Client: The target is a DUF2188 domain-containing protein: MSIFATITDLSSGEVIERLGPFESATEGRTACAKAAGAVLMWQRAGYSWEAKEGGRVYQVPRDTVLEPEQE

The starting design is a nanobody: QVQLQESGGGLVQAGGSLRLSCAASGTSFRIYSAGWYRQAPGKERELVAGITALGFTFYADSVKGRFTISRDNAKNTVYLQMNSLKPEDTAVYYCAVNFEDVDEPDDLSPYWGQGTQVTVSS

Here is the predicted structure of the unmutated complex.
Amino acid sequence: MSIFATITDLSSGEVIERLGPFESATEGRTACAKAAGAVLMWQRAGYSWEAKEGGRVYQVPRDTVLEPEQE
Amino acid sequence: QVQLQESGGGLVQAGGSLRLSCAASGTSFRIYSAGWYRQAPGKERELVAGITALGFTFYADSVKGRFTISRDNAKNTVYLQMNSLKPEDTAVYYCAVNFEDVDEPDDLSPYWGQGTQVTVSS
Repeated sequence: MSIFATITDLSSGEVIERLGPFESATEGRTACAKAAGAVLMWQRAGYSWEAKEGGRVYQVPRDTVLEPEQE
Repeated sequence: QVQLQESGGGLVQAGGSLRLSCAASGTSFRIYSAGWYRQAPGKERELVAGITALGFTFYADSVKGRFTISRDNAKNTVYLQMNSLKPEDTAVYYCAVNFEDVDEPDDLSPYWGQGTQVTVSS
């Protein structure tokens, strides 16, 4: 499975960078922390993990979400 | 339920050392990542040190070479070793921890401690 992280500018909503591929969400979150130059505090945001730091939003897909929910 | 208990603060003379601890209560969670923050009167809260799940560390420039973040996963505890303390280090120190559920490893939750006072006298 390939995981990609997304860095977004908080004020504009514009994607600044995508990081990856990673083999796990943990590797993606670590790469985000390195890019931020700070440890990040992750919260669940739907199908992804989200952290905010320095005017940016970092997002990493959850490992366990492989398909859209069907209802 | 997860609770964080901070300890190790207090009054110390300049040049001294303190070790802060942030221990989690509960047995169903383990530390994913953690950070120590501080806030002095009249100043903004700032990140002092952080450690990621894979062990990568971050330090504020003002503390590099003097402070060391570490963790003991068996005790669910994060430490901040503070050496060569200066009056400028006087602040309330807060730990922040991302915990992961032992039974659901992709279930992270952030938690904050109540803070511990560190006072460095000249």

How does it sit?

Consultant: Every structure and outcome here comes from computation, with nothing measured. Numbering runs sequentially along each chain. The binder's CDR3 lies against the target's strands: Ala96 and Asn98 meet Met41, and Asn98 hydrogen-bonds to the backbone of Trp42. Binder Leu108 rests against the target's Arg29, Trp42 and Trp49. CDR1 and CDR2 reach the target's helix around Thr26 and Thr30, while framework Leu47 covers its loop at Ala38 and Val39.

Client: The first candidate combines S33Y, D107W and P110D. Binder Ser33 grazes target residues 39 to 41, Asp107 grazes Trp49, and Pro110 residues 41 to 43. Before I order it, does it hurt binding?

Consultant: Yes, predicted binding suffers badly, and no reliable complex emerges. Added bulk or the relocated charge could be responsible, but the edits cannot be separated.

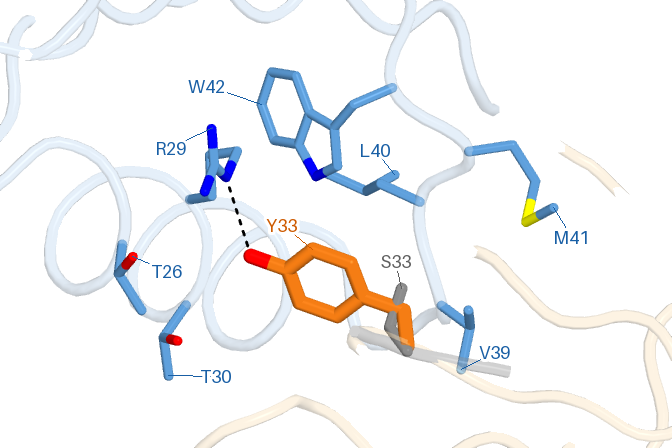
S33Y near target Val39, Leu40 and Met41, with the old side chain gray, the new one orange and target residues blue. Only one of the repeated predictions is pictured each time, with dashes for its possible hydrogen bonds; the text goes by what most predictions agree on, which may be fewer bonds.

Client: Binder Phe58 covers the target's Ala33, Lys34 and residues 37 to 39. Asp106 contacts the target's Trp49, Arg62 and Asp63. Tell me whether F58N with D106G affects binding.

Consultant: It seems to: predicted binding improves, making this the running best. Asn58 keeps target Gly37 and Ala38 and hydrogen-bonds to Val39's backbone. Gly106 gives up a salt bridge to target Arg62 but escapes the like charge of Asp63. Either change might explain the gain.

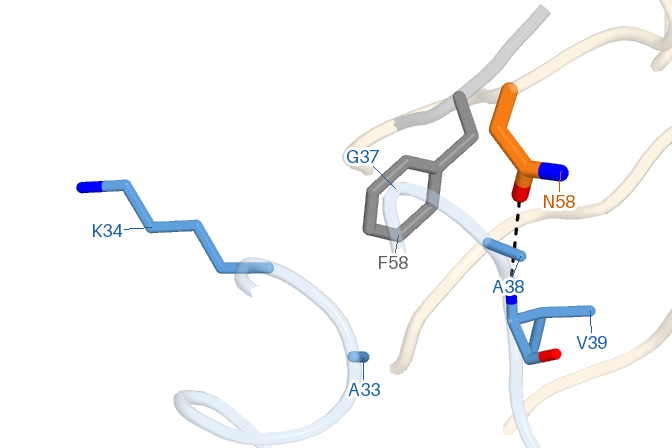
F58N beside target Gly37, Ala38 and Val39.

Client: Binder Tyr32 now only brushes the target's Thr26, Arg29 and Thr30. Is binding diminished in the Y32H variant?

Consultant: Yes, it is predicted to be diminished. His32 meets target Thr26 and hydrogen-bonds to Arg29, but binder Leu108 loses target Trp42, and Leu47 loses Glu53. Gaining the helix may cost a more valuable fit against the strands.

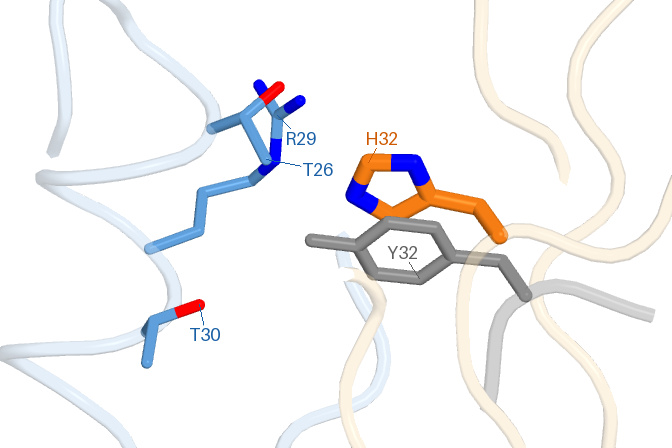
Y32H with target Thr26, Arg29 and Thr30.

Client: Binder Gly50 lies just within reach of target Val39, and Leu108 sits against Arg29, Trp42 and Trp49. Does binding survive G50E with L108S intact?

Consultant: No, it is predicted to weaken sharply, with no dependable pose. Glutamate may crowd the target's loop, and serine offers the tryptophans little nonpolar surface; either could suffice.

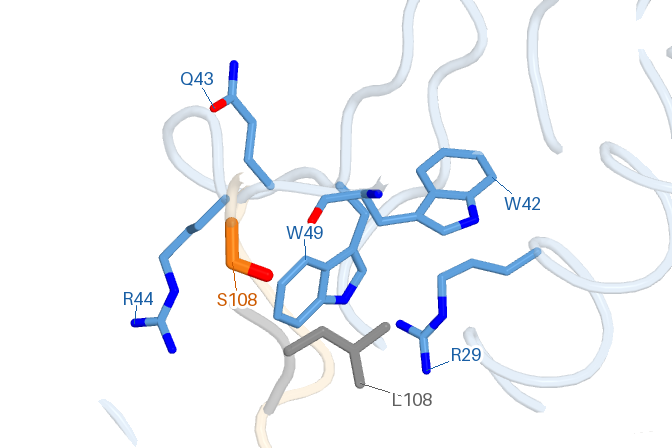
L108S, overlaid on the earlier pose, near target Arg29, Trp42 and Trp49.

Client: Binder Phe99 has no consistent target contact, Ser109 skims target Trp42, and Pro110 rests on Gln43. Is the F99L, S109T, P110M variant better, worse or the same as the running best?

Consultant: Better, by prediction, so all these edits carry forward. Met110 reaches target Met41 as well as Gln43, while Leu99 and Thr109 make no lasting contact. Extra nonpolar packing is a plausible cause, though this candidate doesn't isolate it.

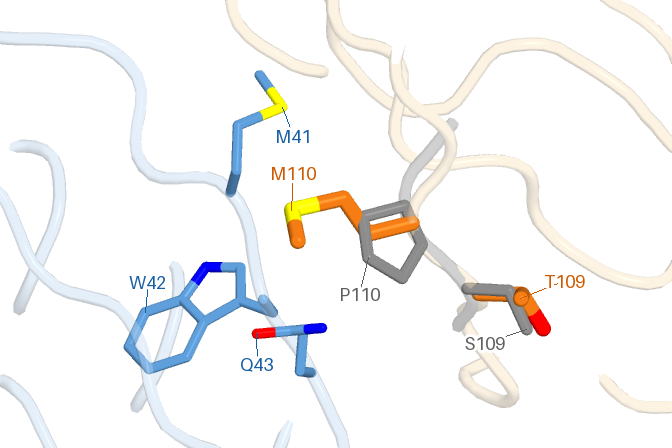
P110M and S109T beside target Met41, Trp42 and Gln43.

Client: Back to binder Gly50, with its faint contact to target Val39. Does G50S improve complementarity?

Consultant: No, modelled binding worsens greatly. Ser50 presses on Val39, but binder Asn58 loses its backbone hydrogen bond there, and Leu47 loses target Val39 and Glu53. Even a small side chain seems to push the loop out of place.

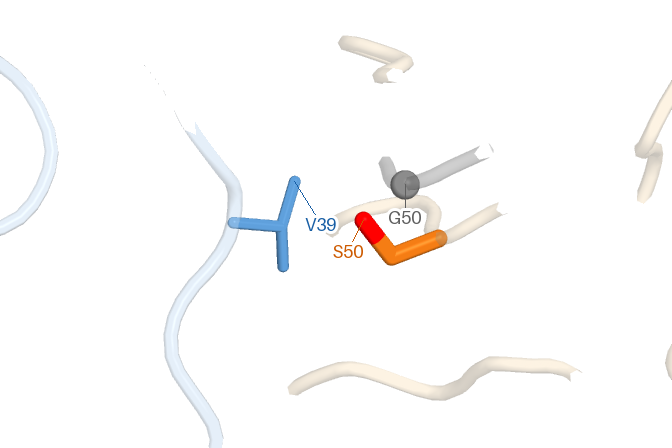
G50S next to target Val39.

Client: Binder Leu54 only grazes target Thr30. Before L54N goes on the order sheet, does it hurt binding?

Consultant: No, it's predicted to be essentially neutral, and Leu54 stays. Asn54 grazes Thr30 too, so this position probably contributes little. Binder Tyr37 loses its contact with target Met41, at no evident cost.

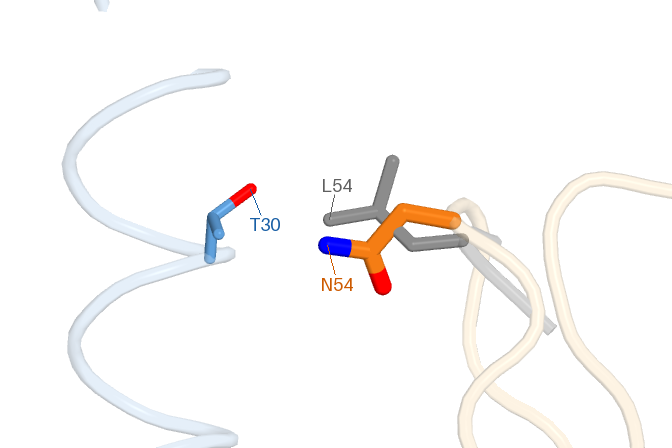
L54N next to target Thr30.

Client: Binder Ala34 and Gly50 both lightly touch target Val39, and Ala34 also Met41. Tell me whether A34G with G50F affects binding.

Consultant: It seems to: predicted binding weakens drastically, leaving no credible pose. A phenyl ring is unlikely to fit where serine already disturbs the loop, although Gly34 may also loosen the binder.

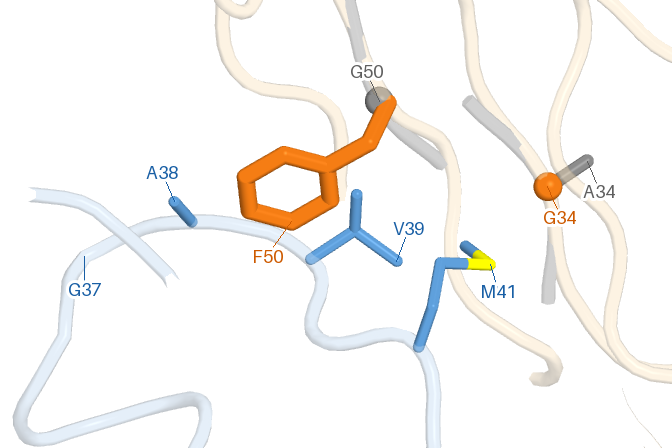
G50F and A34G, overlaid on the earlier pose, near target Val39 and Met41.

Client: Binder Asn98 lies on target Met41 and Trp42, bonding to the latter's backbone, while Asp107 brushes Arg44 and Trp49. Is binding diminished with N98L and D107G?

Consultant: Yes, severely in the prediction, which finds no convincing complex. Leucine's side chain cannot make that hydrogen bond, a likely cost, but Gly107 may share the blame.

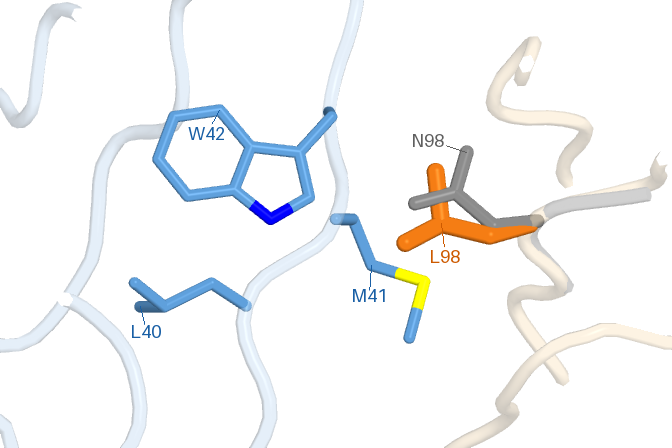
N98L, overlaid on the earlier pose, near target Met41 and Trp42.

Client: Binder Gly35 skims target Val39 and Met41, and Asn98 holds Met41 and Trp42. Does binding survive G35L with N98D intact?

Consultant: No, computed binding falls steeply, and the pose becomes uncertain. Aspartate keeps asparagine's shape but adds charge and loses its hydrogen-bond donor, while Leu35 may crowd the interface. Their effects can't be told apart.

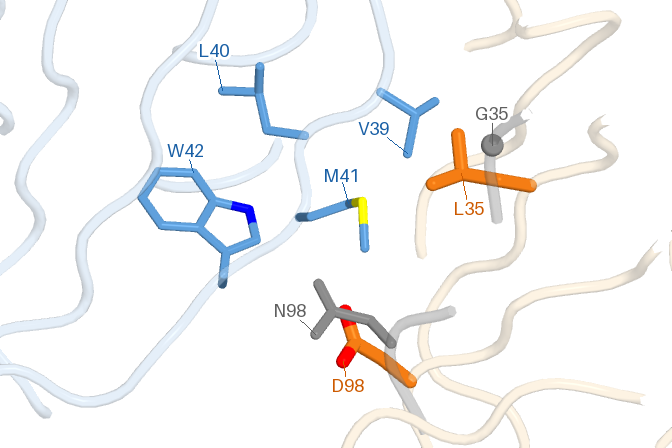
N98D and G35L with target Val39, Met41 and Trp42.

Client: Binder Leu54 still has just its light contact with target Thr30. Is L54Q better, worse or the same as the running best?

Consultant: About the same, as predicted, so it isn't kept. Gln54 touches Thr30 just as lightly, which suggests a peripheral position tolerant of polar side chains.

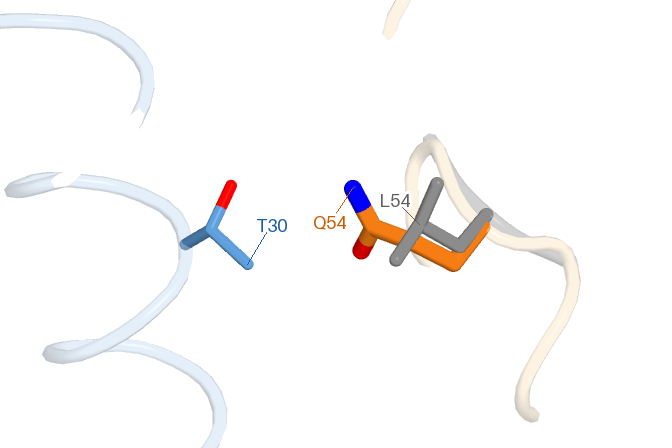
L54Q next to target Thr30.

Client: Binder Met110 lies across target Met41 and Gln43. Does M110L improve complementarity?

Consultant: Yes, modelled binding improves, and this becomes the running best. Leu110 keeps both partners, and the backbone of binder Leu108 gains a hydrogen bond to target Arg44. The branched, less flexible side chain may seat CDR3 more snugly.

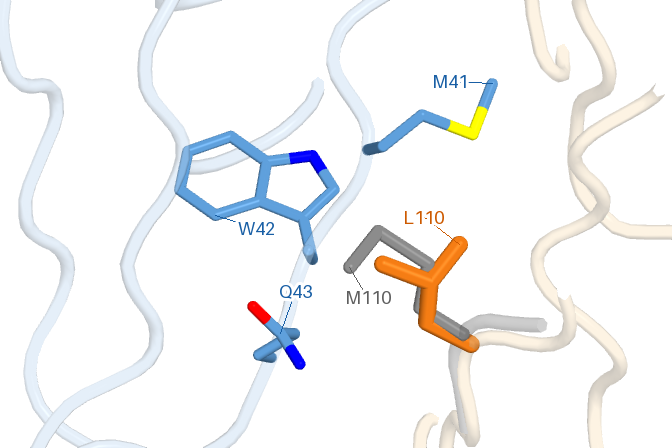
M110L with target Met41, Trp42 and Gln43.

Client: Binder Ser33 sits at the fringe of target Val39, Leu40 and Met41. Before I order S33R, does it hurt binding?

Consultant: Yes, predicted binding suffers heavily, with no trustworthy pose. A long, charged side chain probably fits poorly against this mostly nonpolar stretch.

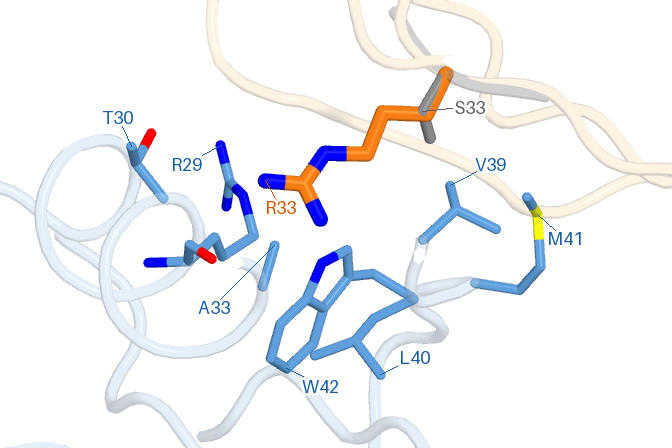
S33R, overlaid on the earlier pose, near target Val39, Leu40 and Met41.

Client: Binder Leu108 nestles against target Arg29, Trp42 and Trp49, its backbone bonded to Arg44. Tell me whether L108G affects binding.

Consultant: It seems to: binding is expected to weaken enormously, and the model settles on no firm pose. Removing the side chain presumably leaves the tryptophans uncovered and frees the loop, marking leucine as an anchor.

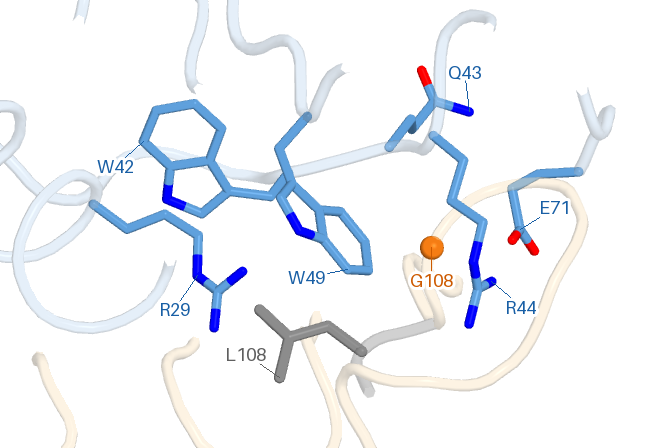
L108G, overlaid on the earlier pose, near target Arg29, Trp42, Arg44 and Trp49.

Client: Take binder Ser33 again, in slight contact with target Val39, Leu40 and Met41. Is binding diminished in the S33N variant?

Consultant: Yes, the prediction has it diminished. Asn33 meets Val39 and hydrogen-bonds to Leu40's backbone, which looks favorable, so the contacts don't explain the decline.

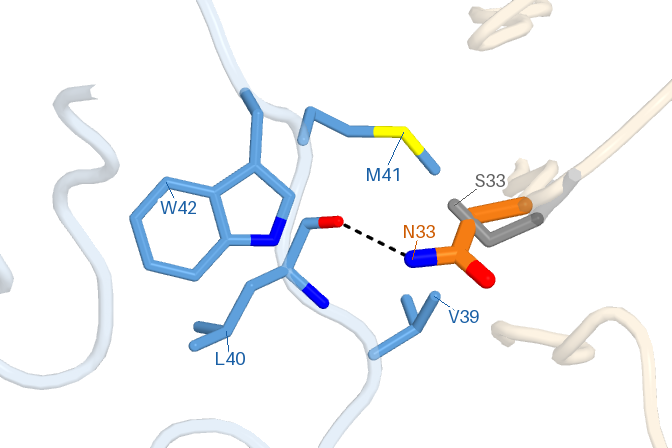
S33N with target Val39, Leu40 and Met41.

Client: Binder Tyr32 brushes the target's helix and Trp42, Asn58 holds Ala38 and Val39's backbone, and Thr109 skims Arg44. Does binding survive Y32I, N58W and T109K intact?

Consultant: No, predicted binding weakens greatly. Trp58 sits on target Gly37 and Ala38, bonding to Gly37's backbone instead, while Ile32 and Lys109 find no steady partner. Binder Leu108 loses target Trp42 and Arg44. That disturbed anchor may matter most, whichever edit causes it.

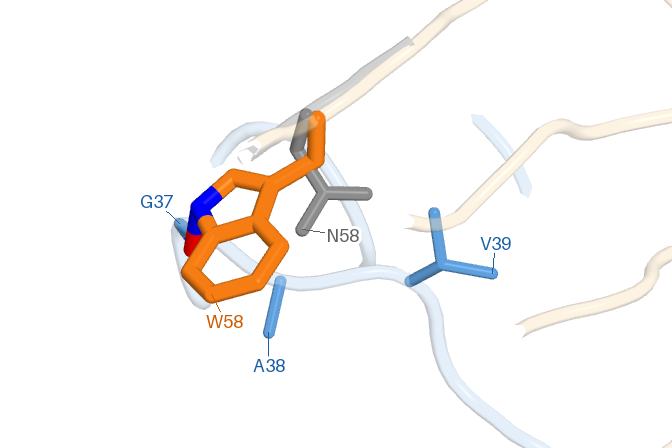
N58W near target Gly37, Ala38 and Val39, with the old binder overlaid on the new pose.

Client: Binder Asn58 meets target Ala38 and bonds to Val39's backbone, and Asp107 now forms a salt bridge with Arg44. Is N58Y with D107N better, worse or the same as the running best?

Consultant: Worse, by prediction. Tyr58 covers target Gly37 and Ala38 without the hydrogen bond, and Asn107 merely grazes Trp49. Binder Leu47 and Thr52 also lose target Val39, and Leu108 its bond to Arg44. Both ends of the interface seem to loosen, so neither edit can be singled out.

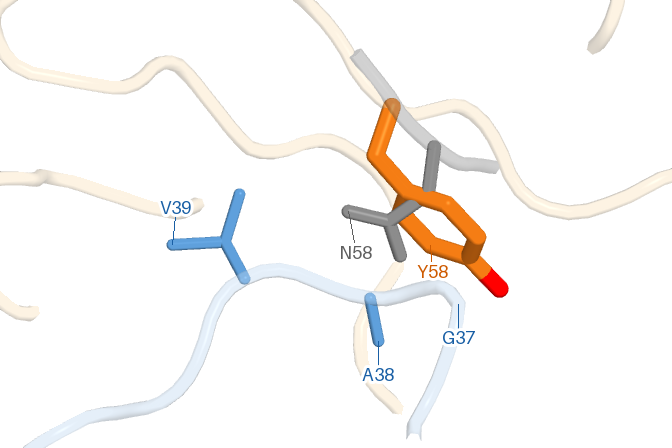
N58Y beside target Gly37, Ala38 and Val39.

Client: Binder Leu108 still contacts target Arg29, Trp42, Arg44 and Trp49. Does L108Q improve complementarity?

Consultant: No, computed binding worsens sharply. Gln108 retains only Trp49, and a new hydrogen bond from binder Tyr32 to target Thr30 doesn't compensate. Glutamine is roughly leucine's size, so the site apparently needs nonpolar character as well as bulk.

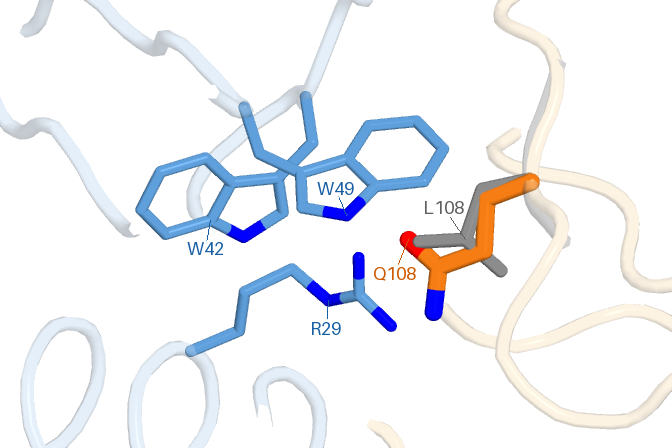
L108Q with target Arg29, Trp42 and Trp49.

Client: Binder Ser33 grazes target residues 39 to 41, and Gly106's backbone now bonds to Arg29. Before I order S33Q with G106N, does it hurt binding?

Consultant: No, the pair is predicted to be essentially neutral, and the running best stands. Gln33 meets target Val39 and bonds to Leu40's backbone, while Asn106 keeps the Arg29 bond and adds Thr26. Binder Thr109 gains a hydrogen bond to target Arg44, but Asn98 loses its packing on Trp42. Gains and losses may cancel.

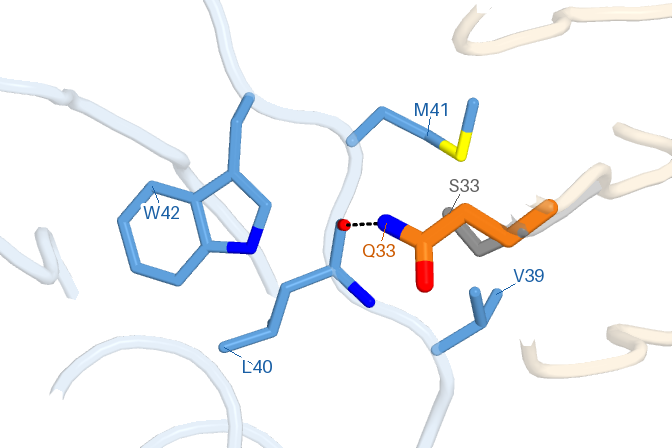
S33Q with target Val39, Leu40 and Met41.

Client: Which design is best overall?

Consultant: The one carrying F58N, F99L, D106G, S109T and P110L. It is predicted to bind far better than the start, with a confidently modelled interface.

Its sequence is: QVQLQESGGGLVQAGGSLRLSCAASGTSFRIYSAGWYRQAPGKERELVAGITALGFTNYADSVKGRFTISRDNAKNTVYLQMNSLKPEDTAVYYCAVNLEDVDEPGDLTLYWGQGTQVTVSS

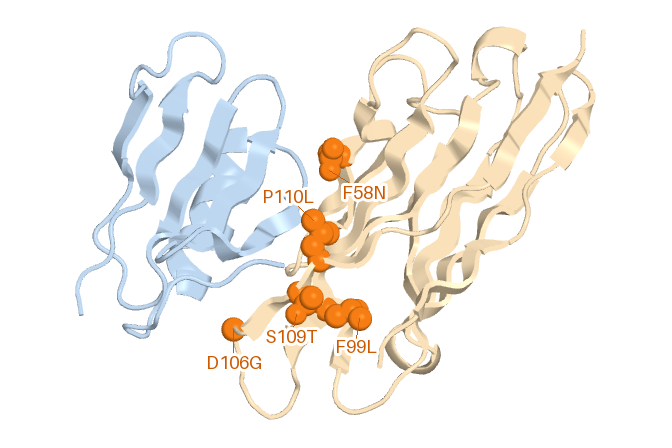
The whole final complex, with the target pale blue, the binder pale orange and side chains that differ from the start as orange spheres.

Client: So what does this target want from a binder?

Consultant: The predictions favor nonpolar packing on its strands, supported by hydrogen bonds involving the backbone. Binder position 108 wants leucine against target Arg29, Trp42 and Trp49. Position 110 also does best with leucine, over target Met41 and Gln43, and binder Tyr37 and Ala96 help cover Met41.

They also favor binder Asn58 and Asn98, which bond to the backbone of target Val39 and Trp42 respectively, Asp107 opposite target Arg44, and an uncharged residue at binder position 106. Those preferences are less certain, because each position changes only alongside others. Binder Gly50 appears to leave room for target Val39, which binder Leu47 and Thr52 contact, while position 54 accepts polar replacements.

They argue against any side chain at binder position 50, a small or polar residue at 108, and arginine or asparagine at 33, although glutamine there is tolerated alongside Asn106. Above all, they discourage adding contacts at the expense of the fit around target Val39 and Trp42.